The target was the chemotaxis protein methyltransferase CheR from the PVC group, possibly a single domain of it: MDREQSGDTVTKAQESPSPSGHRLLVVDDNQDAADSLAMLLRLHGHEVRVAHSGQAALEATKAFNPGLIFLDIGMPGMDGFEVARRVRKTPGLEDVVLAALTGWGQQVDRRRTAEAGFDHHLVKPPDPKVVEGLRAGLKRREGQ

The starting design was a 63-residue minibinder: MSERLKETFKFFARLYKKTVKAVEDFLKNPEDEKLLKKVIERIEELSYFFYQLTKYMKKKFLN

Backbone model:
């Protein structure tokens, strides 16, 4: 089922097709940073949405159902650790790939990010081509 | 040329204009640490975007 792109759209059932690895969410309170990454990812053929706060990220995740989230963990208010924990507690989103984005010079304990549910750690700004390696991680969802 | 690439060039132009504006603001008040930080941030973002766009275009059109 997840390896098929066919339109088995069992009508408007709430079970949407599994998120594809090319639906990406970029979360960063710095709007130009988020937009820059999103624009580059779109240029590389991905469908991308942006969110500028932790709360907006949670809402966008439910509405857009992304396969991969780039998530700035240093946001004010609801930080990226809290977003990651909430995503992991949401039924149906257990397989979303979470990539933590850290600012230059930030020290982030890999144990702490793993405990929050992040799959990857990247220093801002990431090369858009990293998605190819992160998409390889998406294969684990269905026994690629 | 794809519409995505056209939008990308338009976005580059906007980043460029924002960077120029930040430099102009800084030059009016060159002792303001926050304005200098803004200039550095704008230059860093513009440089990142420009570099990645150039890499994409070279691979797409010159290789």

The site centred on a helical stretch of the target, running from acidic D32 and D35, past S36 and the hydrophobic M39, L40 and L43, to R42 and H44. Beside it lay a segment containing P125, P126, D127, P128 and K129, with loop residues R3 and N30 at the margins. The binder laid two helices across this surface. All structures and binding effects described here were computed, and none was measured.

## Trial 1: K59→R

The binder's K59, on helix 2, sat near the like charge of target K129. The predicted verdict on K59→R was an equivalent binder. Arginine kept a positive charge beside K129, so any repulsion presumably remained. The starting design stayed the running best.

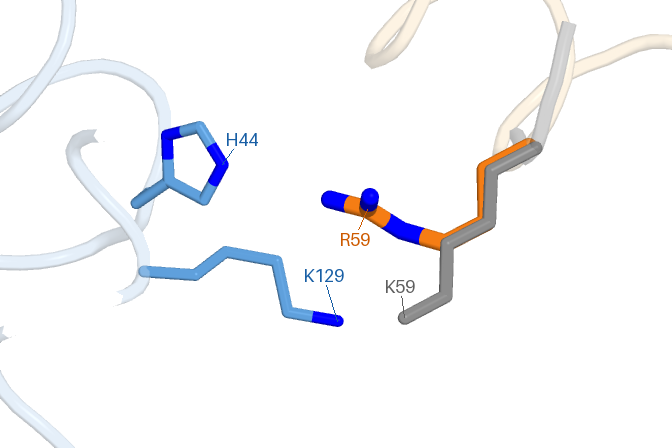
K59→R near target H44 and K129, with the old side chain gray, the new one orange and target residues blue. The close-ups each come from a single predicted structure, whose polar contacts are dashed; some don't hold up in repeat predictions, and the text doesn't count them.

## Trial 2: L53→V

L53, on helix 2, only grazed target L40 and L43. Given L53→V, the binder was predicted to bind worse. Valine grazed the same pair, while binder Q52 lost its packing on target D127. Branching at the beta carbon suits a helix poorly and may have disturbed the local packing. Leucine stayed.

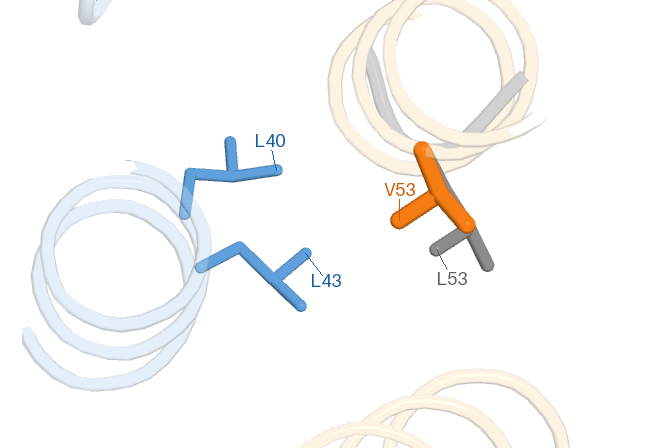
L53→V beside target L40 and L43, with the old binder laid onto the new pose.

## Trial 3: R4→Y, F11→Y, R42→N, Y48→K

On helix 1, R4 lay against target R42 and L43, and F11 against D35, S36 and M39. On helix 2, the binder's own R42 formed a salt bridge with target D32, while Y48 covered L40 and P125 and hydrogen-bonded to the P126 backbone. With all four mutations installed, the binder was predicted to be far inferior. It could not be placed reliably on the target, leaving no contacts to interpret and no single mutation to blame. The set was dropped.

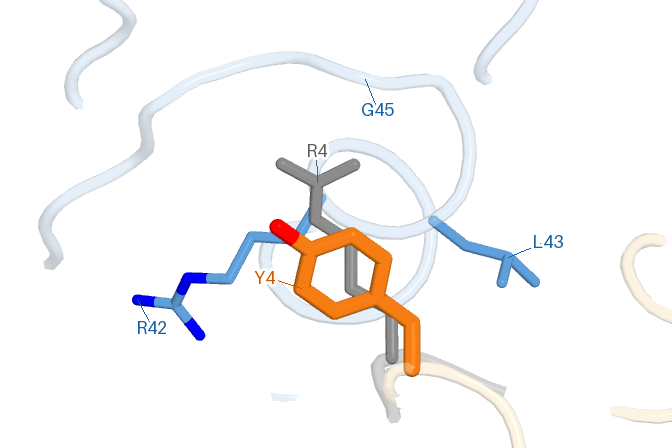
R4→Y near target R42, L43 and G45, with the variant laid onto the earlier design's pose.

## Trial 4: L53→I

Binder L53 lightly touched target L40 and L43. Predicted affinity with L53→I worsened. Isoleucine brushed only L40, and binder Q52 again lost target D127, although binder R4 gained a hydrogen bond to the backbone of target R42. Isoleucine matches leucine in size but branches like valine, so shape was the likelier problem. Leucine was retained.

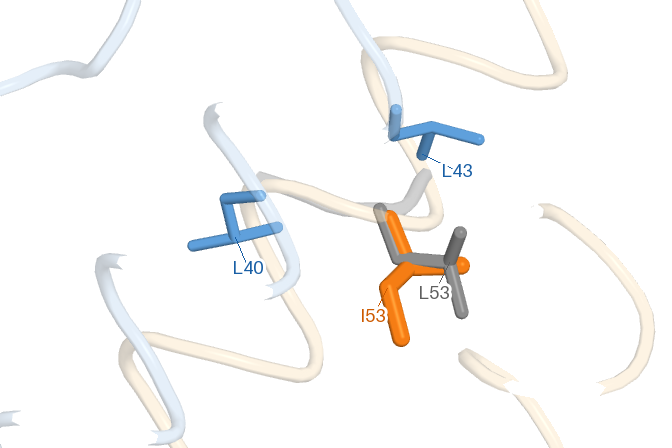
L53→I beside target L40 and L43.

## Trial 5: K55→Q

K55, on helix 2, formed a salt bridge with target D127. Introducing K55→Q brought no clear shift in predicted binding. Glutamine found no steady partner, and binder Q52 and Y56 slipped off target D127 and H44, respectively. The bridge apparently contributed little, as is common for pairs exposed to water. The running best was unchanged.

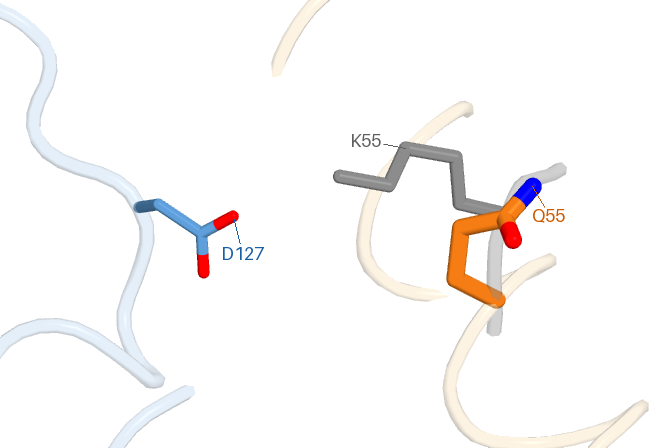
K55→Q near target D127.

## Trial 6: Y48→G

Binder Y48 packed against target L40 and P125 and hydrogen-bonded to the P126 backbone. For Y48→G, the computed verdict was a roughly equivalent binder. Glycine scarcely reached P125. Binder E45 traded its hydrogen bond with target S36 for one with N30, coming close to acidic D32, and binder F49 lost target M39. These contacts did not explain why removing the ring cost so little. Tyrosine stayed.

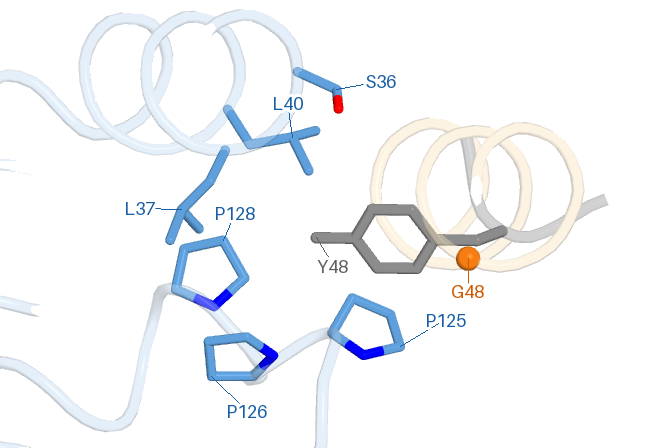
Y48→G among target S36, L37, L40, P125, P126 and P128.

## Trial 7: E45→I

E45, on helix 2, hydrogen-bonded to target S36. Given E45→I, the binder was expected to bind better. Isoleucine packed against target D32 and A33, and binder E41 gained a hydrogen bond to target N30. The likely benefit was replacing a carboxylate near an acidic patch with a side chain that could cover nonpolar surface. This became the running best.

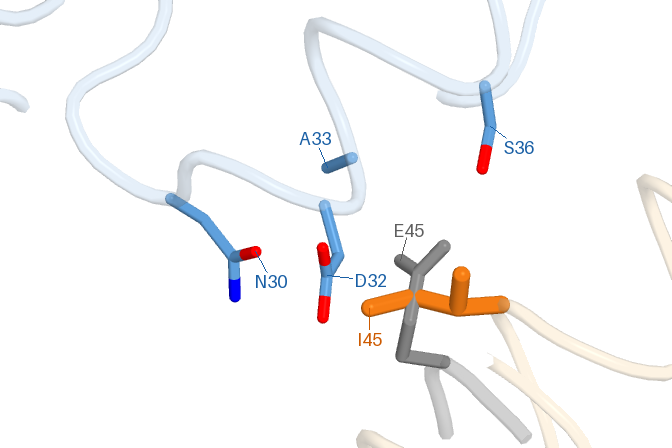
E45→I near target N30, D32, A33 and S36.

## Trial 8: K18→R, I45→A, Y48→E, K59→Y

Binder K18, on helix 1, was salt-bridged to target D32, and I45 rested on D32 and A33. Y48 touched S36, L40, P125 and the P126 backbone, and K59 sat near K129. With these four mutations, the modelled binder proved far inferior. R18 kept the bridge, but A45 touched only D32, E48 only P125, and Y59 nothing steadily. The hydrogen bond from binder E41 to target N30 also went. Thinner packing along helix 2 was a plausible cause, though the effects could not be separated. None was kept.

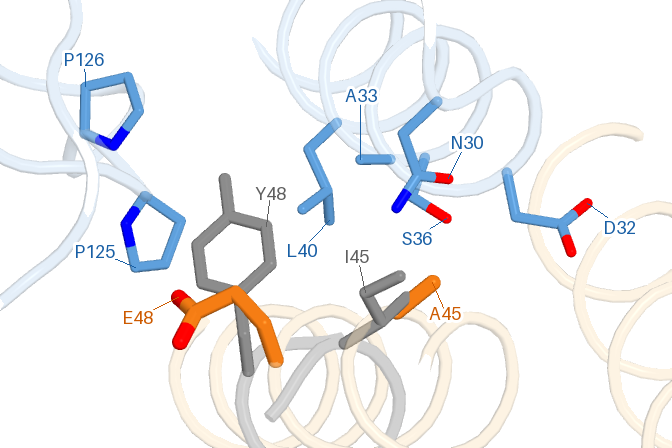
Y48→E and I45→A near target N30, D32, A33, S36, L40, P125 and P126.

## Trial 9: T8→A

T8, on helix 1, packed against target L43. Predicted affinity with T8→A improved. Alanine only brushed target M39 and L43, and binder L5 took up packing on L43 as binder R4 gave it up. A small, helix-favoring residue probably let helix 1 settle better against this hydrophobic patch. A8 joined I45 in the running best.

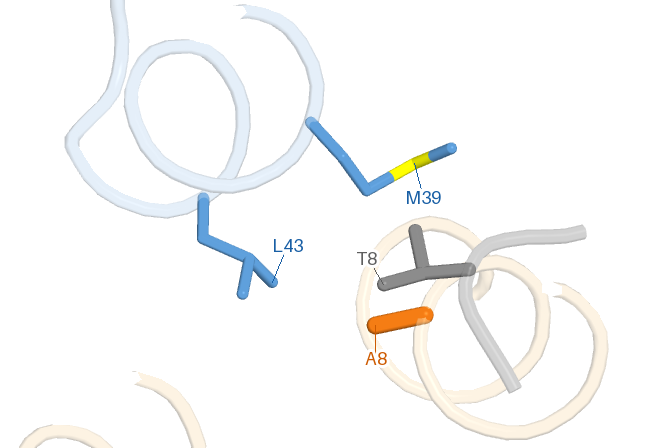
T8→A beside target M39 and L43.

## Trial 10: Y48→E

Binder Y48 lay across target S36, L40 and P125, hydrogen-bonded to the P126 backbone. Introducing Y48→E alone gave a decline in predicted binding. Glutamate kept only the P125 contact. Since glycine had been tolerated, albeit in an earlier background, losing the ring seemed an incomplete explanation. Placing a charge against leucine and proline was the likelier cost, and tyrosine stayed.

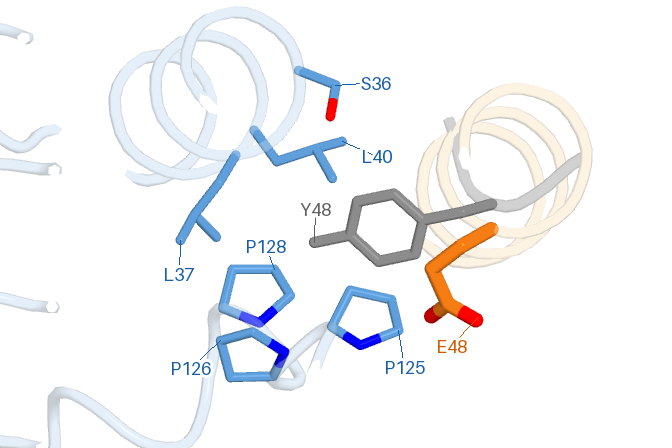
Y48→E among target S36, L37, L40, P125, P126 and P128.

## Trial 11: E3→K, I45→E, K55→E, M57→L

Binder E3 and M57 had no steady target contacts, I45 packed on target D32 and A33, and K55 paired with D127. The predicted verdict on this combination was an impaired binder. K3, E55 and L57 held no steady contacts, E45 sat near the like charge of target D32, and binder E41 lost target N30. Reversing the helpful mutation of trial 7 probably contributed, though it was not isolated here. The set was discarded.

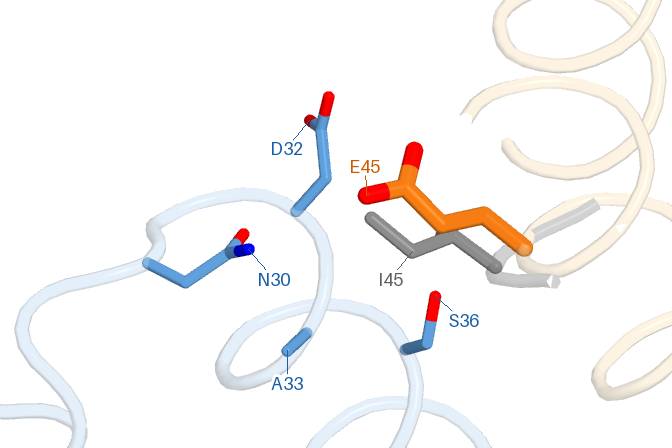
I45→E near target N30, D32, A33 and S36.

## Trial 12: R4→E, F11→H, K59→E, F61→Y

Binder R4 lay against target R42, F11 covered D35, S36 and M39, K59 faced K129, and F61 had no steady contact. Given these four mutations, the binder was predicted to bind better. E4 still packed on target R42 and formed a salt bridge with target R3, while E59 formed one with K129. H11 kept the old ring's contacts and added a hydrogen bond to S36, and Y61 stayed off the target. Better charge matching and the new hydrogen bond were both plausible reasons, but no mutation could be credited alone. All four entered the running best.

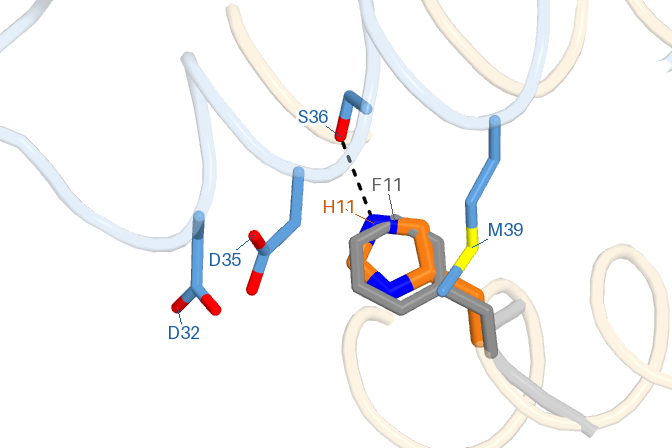
F11→H near target D32, D35, S36 and M39.

## Trial 13: Q52→F

Q52, on helix 2, packed against target L40 and P128. With Q52→F installed, the modelled binder was about equivalent. Phenylalanine kept both contacts and added D127, and binder E44 came to rest on target W104. The position seemed to accept either polar or aromatic bulk, with no evident reward for the extra contact. Glutamine stayed.

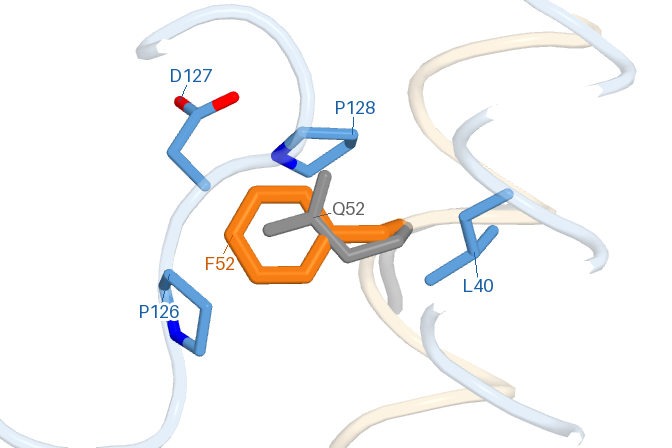
Q52→F near target L40, P126, D127 and P128.

## Trial 14: E3→N, I45→S, Y48→S, F49→I

Binder E3 had no steady partner. On helix 2, I45 touched target D32, Y48 spanned S36, L40, P125 and the P126 backbone, and F49 packed on S36 and L40. Predicted affinity with these mutations worsened sharply. The pose shifted: N3 and S45 had no steady contacts, S48 grazed P125, and I49 kept only L40. Binder E41 and Y56 also lost target N30 and H44. Shrinking several neighboring side chains at once probably left too little surface to seat the helix. The running best stood.

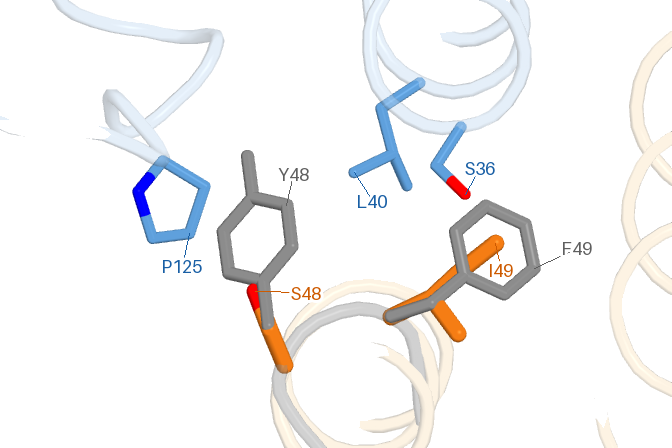
Y48→S and F49→I near target S36, L40 and P125, with the old binder laid onto the new pose.

## Trial 15: L5→F, E41→K, K55→N, E59→A

Binder L5 packed on target L43, E41 hydrogen-bonded to N30, and K55 and E59 paired with D127 and K129. Introducing the four mutations lowered predicted binding. F5 still packed on L43, but K41 approached the like charge of target K124, and N55 and A59 had no steady partners. Because the bridge at 55 had seemed dispensable, the changes at 41 and 59 were more suspect, though neither was tested alone. None was carried forward.

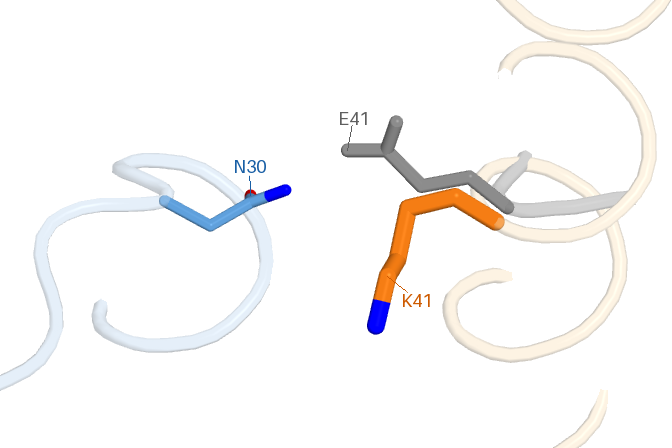
E41→K near target N30.

## Trial 16: L5→E

L5, on helix 1, rested against target L43. The computed verdict on L5→E was an equivalent binder. Glutamate still packed on L43, as binder A8 now did too. Its methylenes could presumably supply the contact while the charge faced water. Leucine was kept.

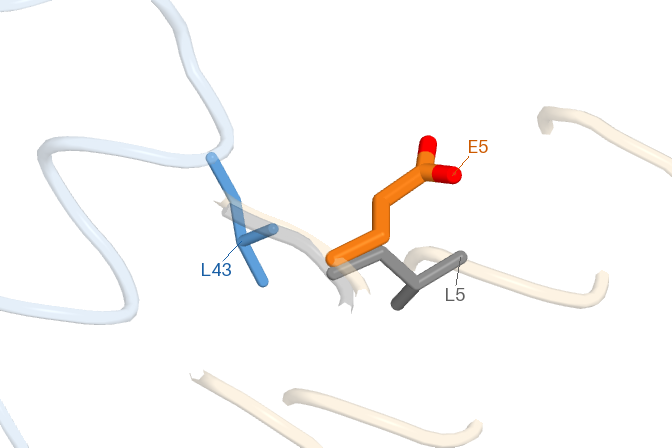
L5→E beside target L43.

## The best design

The overall best came from trial 12: MSEELKEAFKHFARLYKKTVKAVEDFLKNPEDEKLLKKVIERIEILSYFFYQLTKYMKEKYLN

It carried R4→E, T8→A, F11→H, E45→I, K59→E and F61→Y. It was predicted to bind far better than the start, with a confidently modelled interface.

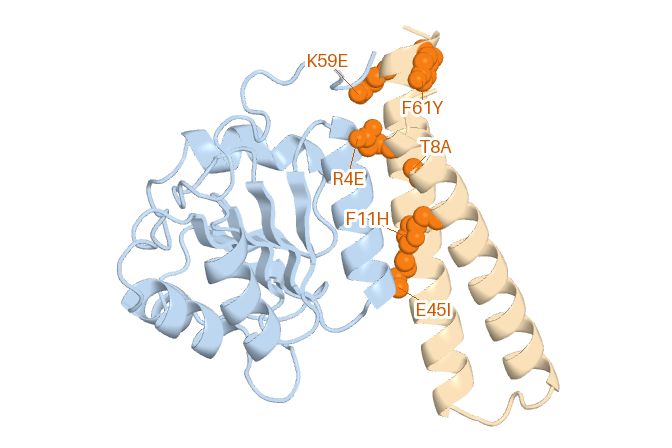
The final complex, with the target pale blue, the binder pale orange and side chains that differ from the start as orange spheres.

## What this target wants

The predictions favored a largely nonpolar centre with matched charges around it. Binder I45, Y48, F49, Q52 and Y56 carried helix 2 across the target from D32 over L40 to L43 and P128, while L5, A8 and H11 faced M39 and L43. The clearest individual preferences were isoleucine over glutamate at 45, alanine over threonine at 8, and leucine over beta-branched residues at 53.

At the edges, binder K18 and R42 supplied positive charge to target D32, and E41 hydrogen-bonded to N30. Acids at 4 and 59, facing target R3 and K129, and a hydrogen-bonding ring at 11 were favored as a group. Positions 5, 52 and 55 tolerated the single substitutions tried. The predictions argued against glutamate at 45 or 48, and against shrinking several of the central side chains of helix 2 together, even though the ring at 48 alone could be spared.